# A minibinder against an S1 motif domain-containing protein

The surface covered by this binder, on an S1 motif domain-containing protein from Bacillales, combined a hydrophobic strand, acidic loops near a tryptophan, and a polar loop bearing asparagines and a histidine.

Target sequence: MIYLLDPSGKKRWYFEVDEEGWAFRQILLDEGKESKISNQKKYDFFLSETELPLDDGTLLRITQEEFEEVWSRINKDQTERWVELKSKLPLGTKITGPIEVLYPQGVIVSIPVHDALAIADYDECAANYKNRNIHKGLNVTASITGYDEVNYWFVLGNPRVSDVQ

Starting binder, 83 residues: MKKIKRIRSQLKDVSPEDHDELYNAVKELIEENPELYETLDEEGLTVTLSSGATYEVSMRFKKNRVYVTDLDEDLIVMVIELE

Co-folded model of the target and the binder:
Amino acid sequence: MIYLLDPSGKKRWYFEVDEEGWAFRQILLDEGKESKISNQKKYDFFLSETELPLDDGTLLRITQEEFEEVWSRINKDQTERWVELKSKLPLGTKITGPIEVLYPQGVIVSIPVHDALAIADYDECAANYKNRNIHKGLNVTASITGYDEVNYWFVLGNPRVSDVQ
Amino acid sequence: MKKIKRIRSQLKDVSPEDHDELYNAVKELIEENPELYETLDEEGLTVTLSSGATYEVSMRFKKNRVYVTDLDEDLIVMVIELE
Repeated sequence: MIYLLDPSGKKRWYFEVDEEGWAFRQILLDEGKESKISNQKKYDFFLSETELPLDDGTLLRITQEEFEEVWSRINKDQTERWVELKSKLPLGTKITGPIEVLYPQGVIVSIPVHDALAIADYDECAANYKNRNIHKGLNVTASITGYDEVNYWFVLGNPRVSDVQ
Repeated sequence: MKKIKRIRSQLKDVSPEDHDELYNAVKELIEENPELYETLDEEGLTVTLSSGATYEVSMRFKKNRVYVTDLDEDLIVMVIELE
């Protein structure tokens, strides 16, 4: 992974990208305003839709440690809530919720009752749905099999995709 | 000839009644029309659905990516990975 910074005066944009420039995580620090971060529904899944430039000098290369320091600082106030959510949703819990967005990491699903997020494997979701045409708004039924401690997402296993009722 | 591997990202809704028609049109364009790849890579092509909604389909051929843009709102609705 490559880590990038766009320093635009009072705004600072941070990106974690692959070798092609596709963003996996994103942060906006905006002085005096609420920071935006890509792991939350609150900001409409704030992630770049297209590849970022790597080598034309528009973005600065930074270290992973610099990115992680900012990511952890912004997410610090969510840590107690994340611990509480995990206690409410132990491994093996069955959930149903809508697909919110397709990220490079996988299919992002909301768990509305707990205002929580989860991730499912794209190929597993697509294999269970007609013509592999999975998209936002479809429902996923799955079991919790793990935790993403970086994004504060539940990890889903055995996902089944169905049309909205 | 290229095939759709997955929808890599989808950050904007397509209307429910248009979604299947749009995806099938894009799939047909990519998987059944290799003679159009140069045009898709250089210019893009417009797809008009039965609803009247218009989308631009473009390709980054060397990167195995297809971009679908809502022409009315000028926003990318779908990014597709090819194999």

Every structure and effect on binding came from a predictive model's assessment of the interface, not from measurement. Each variant carried swaps in the binder and was compared with the current lead, initially the starting design.

## The polar loop and the hydrophobic centre

The first variant had serine in place of His19, a helix residue that rested against target His135. The swap was predicted to be neutral. Serine kept that contact, suggesting that it did not require a ring.

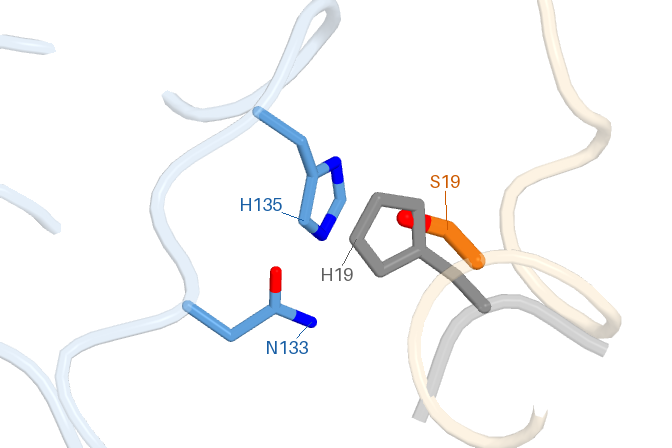
Serine in place of His19 near target Asn133 and His135, with the old side chain gray, the new one orange and target residues blue. The close-ups each come from a single predicted structure, whose polar contacts are dashed; the discussion ignores those that don't recur across predictions.

Next came glutamine in place of Arg6, tyrosine in place of Arg8 and serine in place of Arg65. Arg6 had touched target Tyr122 and hydrogen-bonded to the target's Tyr103 backbone. The other two met target Trp22, and Arg65 formed a salt bridge with target Glu20. The modelled interaction was essentially unchanged. Gln6 and Tyr8 reached target Pro104 and Ser65 bonded to target Glu51, perhaps offsetting the lost bridge.

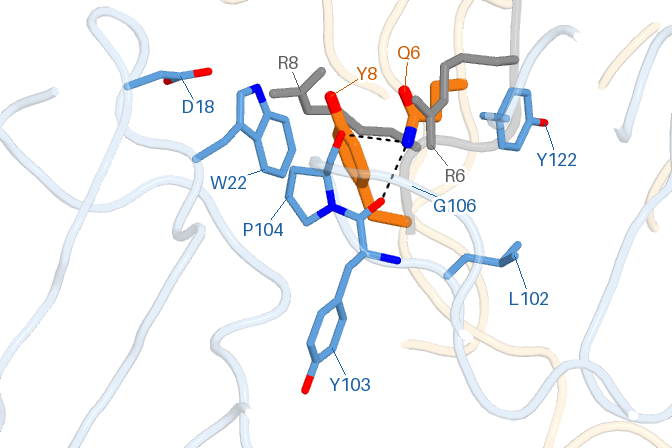
Tyrosine in place of Arg8 and glutamine in place of Arg6, near target Trp22, Pro104 and Tyr122.

Another variant combined tryptophan in place of Leu11, asparagine in place of Asp13 and alanine in place of Arg65. Only the arginine had held steady contacts, with target Glu20 and Trp22. The calculation had no real preference. Trp11 met target His135 while Ala65 lost both partners, again suggesting that the salt bridge was replaceable.

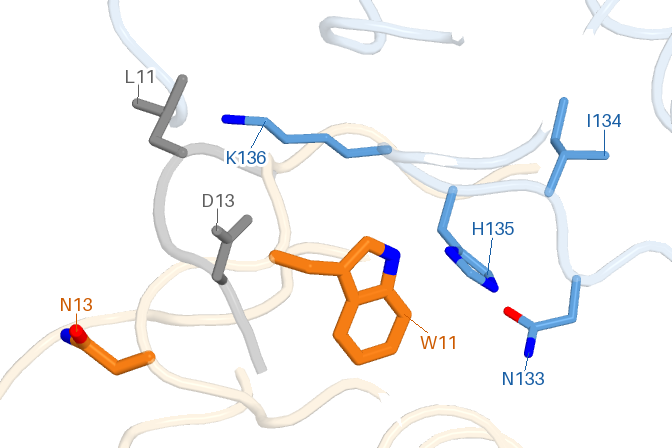
Tryptophan in place of Leu11 and asparagine in place of Asp13 near target His135 and Lys136, with the old binder overlaid on the new pose.

Valine in place of Lys5, arginine in place of Ile7 and phenylalanine in place of His19 followed. Lys5 had grazed target Tyr122 and Arg132, and His19 met target His135. Ile7 lay against target Leu102, its backbone bonded to target Tyr122. The set was predicted to be deleterious, and the binder could not be placed reliably. A charge beside the target's leucine may have been costly, but no swap was isolated.

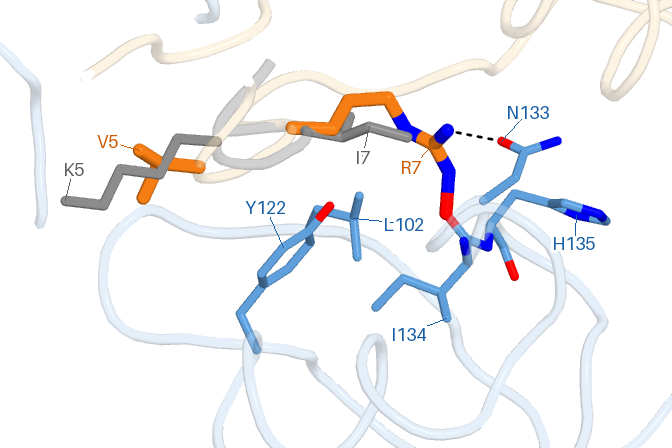
Arginine in place of Ile7 and valine in place of Lys5, near target Leu102 and Tyr122.

Still on the starting design, histidine was tried in place of Arg8, which leaned on target Trp22. This variant was predicted to bind far more tightly and became the current lead. His8 touched both Trp22 and Pro104 of the target, while binder Ile7, Ser9 and Leu11 gained contacts with target Tyr122, Pro104 and Leu47, respectively. The compact ring probably let the first strand settle closer.

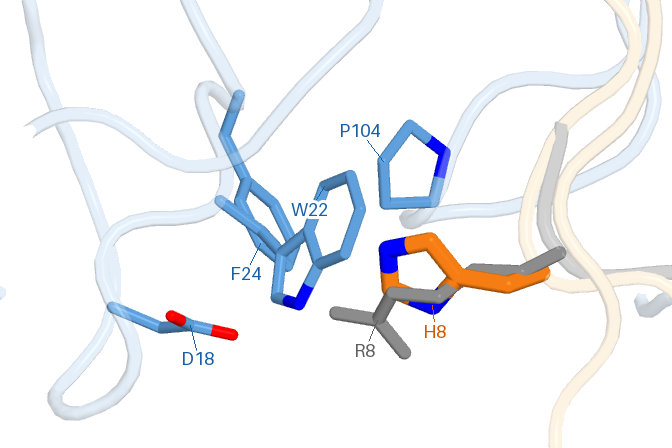
Histidine in place of Arg8, near target Trp22 and Pro104.

## The binder's first strand and its flanks

Tyrosine in place of Arg6 came with alanine in place of Lys12 and tyrosine in place of Ile76. In the current lead, Arg6 bonded to the target's Pro104 backbone and lay on target Tyr122, Lys12 paired with target Glu49, and Ile76 touched target Thr50. The calculation strongly disfavored the combination. Both tyrosines kept the packing, but the hydrogen bond and salt bridge vanished, and either loss could have contributed.

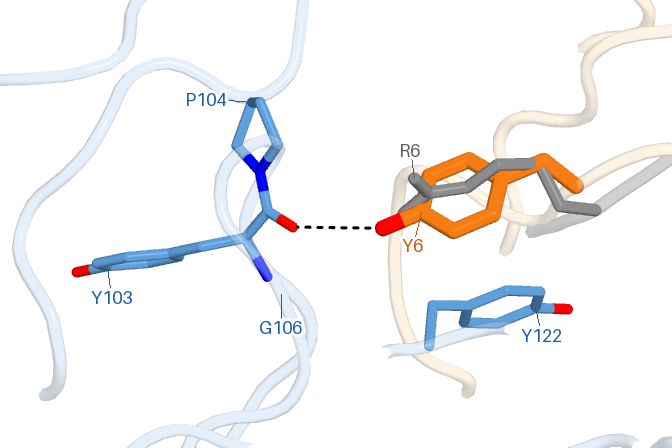
Tyrosine in place of Arg6, near target Pro104 and Tyr122.

On the helix, histidine went in place of Asn24, a hydrogen-bond partner of target Asn131. The modelled interaction got weaker. His24 found no lasting contact, so the smaller amide apparently suited this polar loop better.

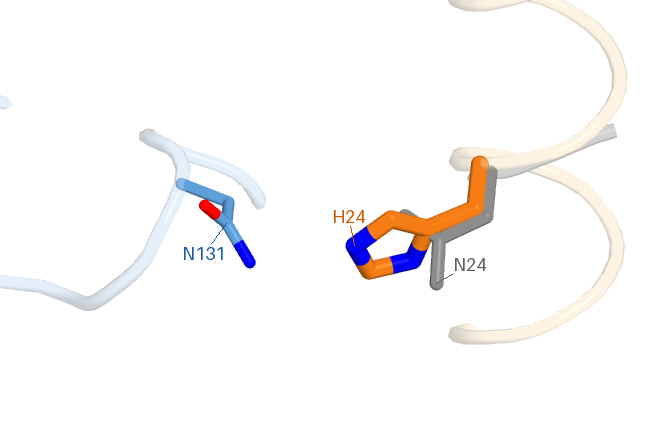
Histidine in place of Asn24, near target Asn131.

Glutamine in place of Arg6 was then tested alone, where arginine met target Pro104 and Tyr122. Predicted binding was much weaker. Glutamine kept both contacts, but binder Ile7 and Ser9 lost packing, and binder Gln10 lost its backbone bond to target Leu102. Since this swap had been tolerated in an earlier combination, arginine may have mattered specifically for the strand arrangement that came with His8.

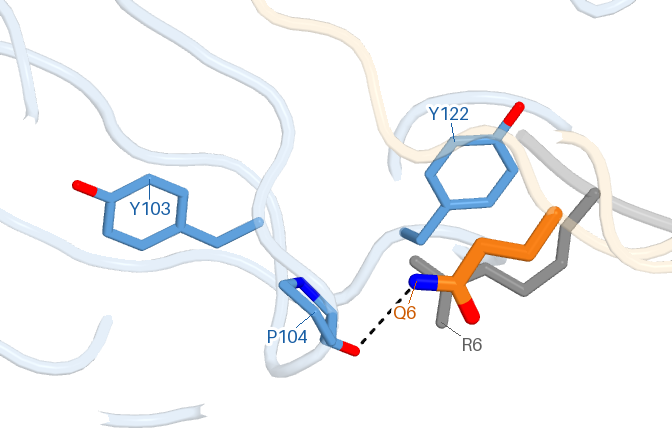
Glutamine in place of Arg6, near target Tyr103, Pro104 and Tyr122.

The next variant put tyrosine in place of His8, which touched target Trp22 and Pro104. It was predicted to be highly deleterious. Tyr8 retained only the proline contact, and the backbone bond from binder Gln10 to target Leu102 disappeared. Like arginine, tyrosine may have been too large to let the strand sit closely.

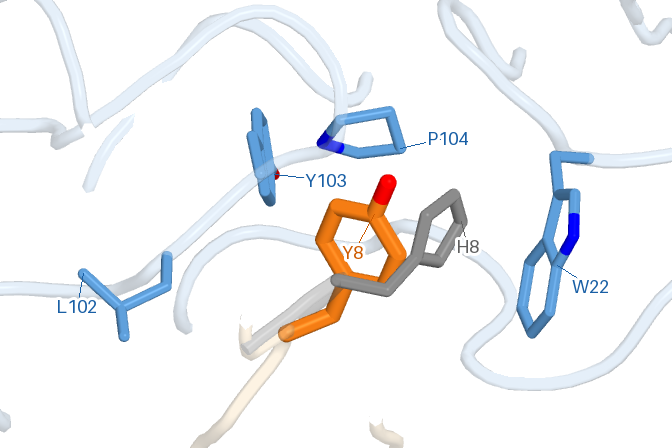
Tyrosine in place of His8, near target Trp22 and Pro104.

Histidine in place of Leu11, serine in place of Lys27 and phenylalanine in place of Val79 were tried together. Leu11 had nestled among target Leu47, Glu49 and Tyr103, Lys27 brushed target Asn131, and Val79 met target Trp22. The variant was heavily disfavored, and the model gave no dependable pose. Added polarity at position 11 or crowding at 79 was plausible, but there were no contacts to confirm either.

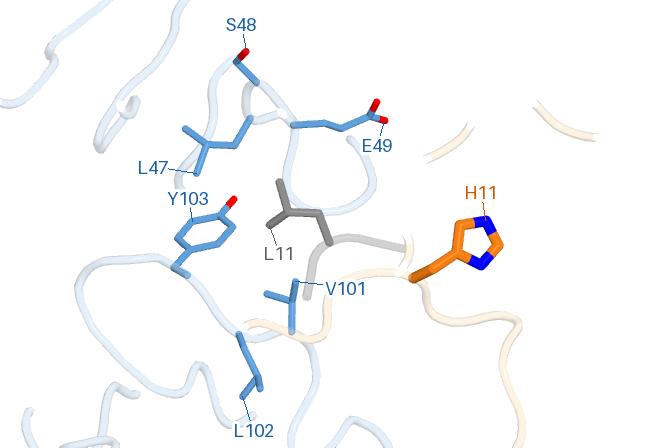
Histidine in place of Leu11, overlaid on the earlier pose near target Leu47, Glu49 and Tyr103.

## The acidic edge, polar loop and central strand

One variant carried lysine in place of Arg60, phenylalanine in place of Tyr67 and lysine in place of Ile76. Arg60 had formed a salt bridge with target Glu51, Tyr67 bonded to that glutamate and touched target Trp22, and Ile76 met target Thr50. The set was predicted to be beneficial and joined His8 in the current lead. Lys60 kept the bridge, Phe67 kept the tryptophan contact, and Lys76 just reached target Glu49. The pose shifted: binder Ser9 now paired backbones with target Leu102, binder Gln10 bonded to the target's Leu47 backbone, and His8 left the tryptophan. That rearrangement may explain the gain, which could not be assigned to one swap.

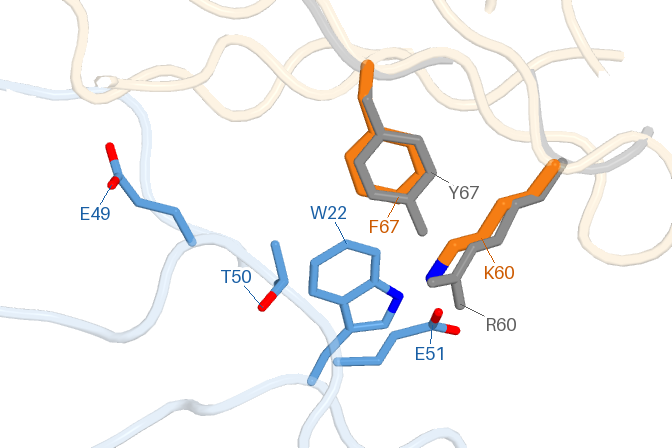
Phenylalanine in place of Tyr67 and lysine in place of Arg60, near target Trp22 and Glu51.

Alanine in place of His19, leucine in place of Tyr23 and isoleucine in place of Lys76 came next. His19 had engaged target Asn133 and His135, Tyr23 lay across target Asn131 and Asn133 and bonded to the former's backbone, and Lys76 skimmed target Glu49. The modelled interaction became far weaker. Leu23 lost target Asn131, and binder Val77 lost its hold on target Glu49. New hydrogen bonds from the helix apparently did not compensate.

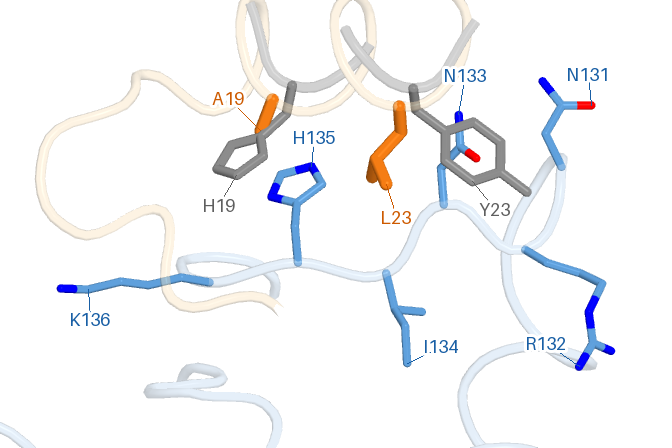
Leucine in place of Tyr23 and alanine in place of His19, near target Asn131, Asn133 and His135.

Arginine was then put in place of Ser9, the backbone partner of target Leu102. The calculation sharply disfavored it. Arg9 bonded to the backbones of target Leu47, Ser48 and Leu102, but binder Ile7 and Gln10 lost contacts. The long side chain seemingly gained its bonds at its neighbours' expense.

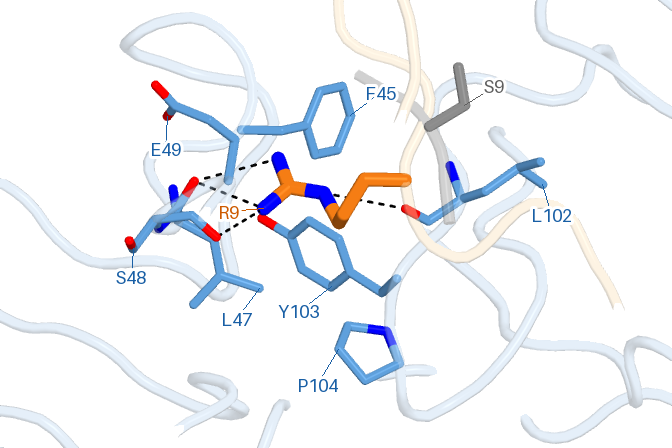
Arginine in place of Ser9, near target Leu47, Ser48 and Leu102.

Phenylalanine in place of Tyr23 altered the ring lying on target Asn131 and Asn133. This variant was predicted to bind much more weakly. Phe23 kept only target Asn133, and binder His19 lost its backbone bond to that residue. The tyrosine hydroxyl probably anchored the helix to the target's Asn131 backbone, which leucine could not do either.

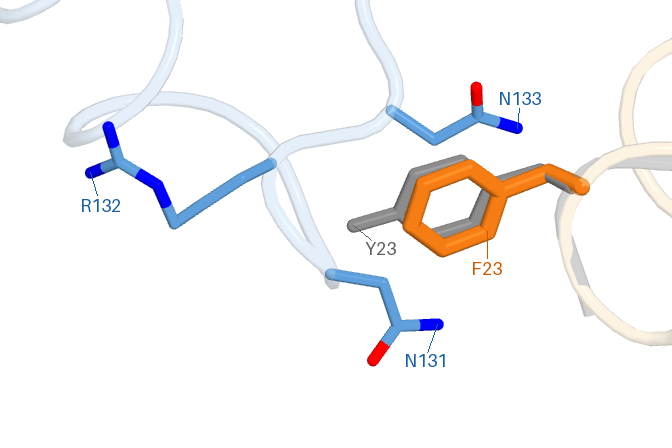
Phenylalanine in place of Tyr23, near target Asn131, Arg132 and Asn133.

Leucine went in place of Lys76, a loop residue in glancing contact with target Glu49. The swap was predicted to be strongly deleterious. Leucine settled against the glutamate, while binder Ser9 and Gln10 lost their bonds to the target backbone. A positive charge near this acidic stretch may have sustained the shifted pose even without a steady salt bridge.

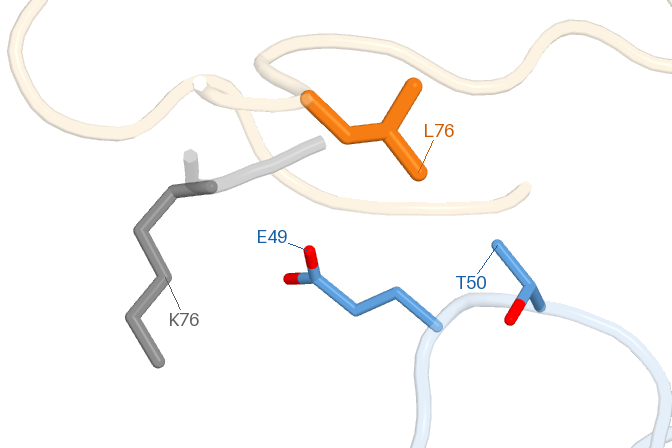
Leucine in place of Lys76, near target Glu49 and Thr50.

## The whole interface

The best design carried His8, Lys60, Phe67 and Lys76. Its interface was modelled confidently, and it was predicted to bind far more tightly than the start.

Final sequence: MKKIKRIHSQLKDVSPEDHDELYNAVKELIEENPELYETLDEEGLTVTLSSGATYEVSMKFKKNRVFVTDLDEDLKVMVIELE

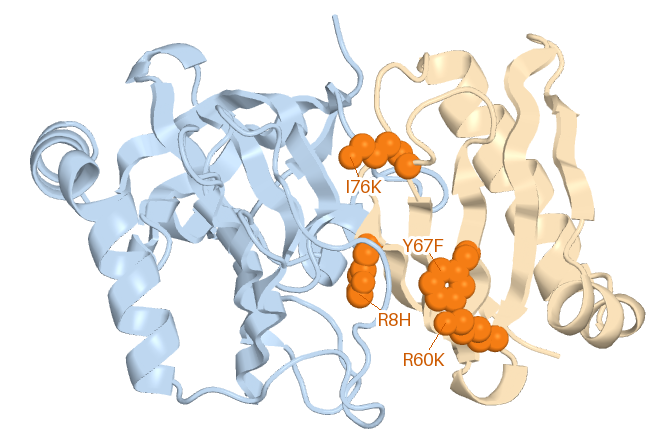
The final complex, with the target pale blue, the binder pale orange and side chains that differ from the start as orange spheres.

The predictions favored a binder strand seated closely against target Leu102, Pro104 and Tyr122, with arginine at position 6, a compact histidine at 8 and a small serine at 9, alongside the retained hydrophobic Ile7. On the helix, they favored the hydrogen-bonding side chains of Tyr23 and Asn24 facing target Asn131. At the acidic edge, they favored lysine at 76, introduced together with a positive Lys60 facing target Glu51 and an aromatic Phe67 on target Trp22. Binder positions 19 and 65 looked more tolerant, at least in the starting design.

The calculations argued against bulkier residues at binder positions 8 and 9, removing the hydroxyl at 23, and a hydrophobic residue in place of Lys76. Several disfavored swaps kept or added local contacts while disturbing those of binder residues 7 to 10, so that stretch deserves checking after any swap.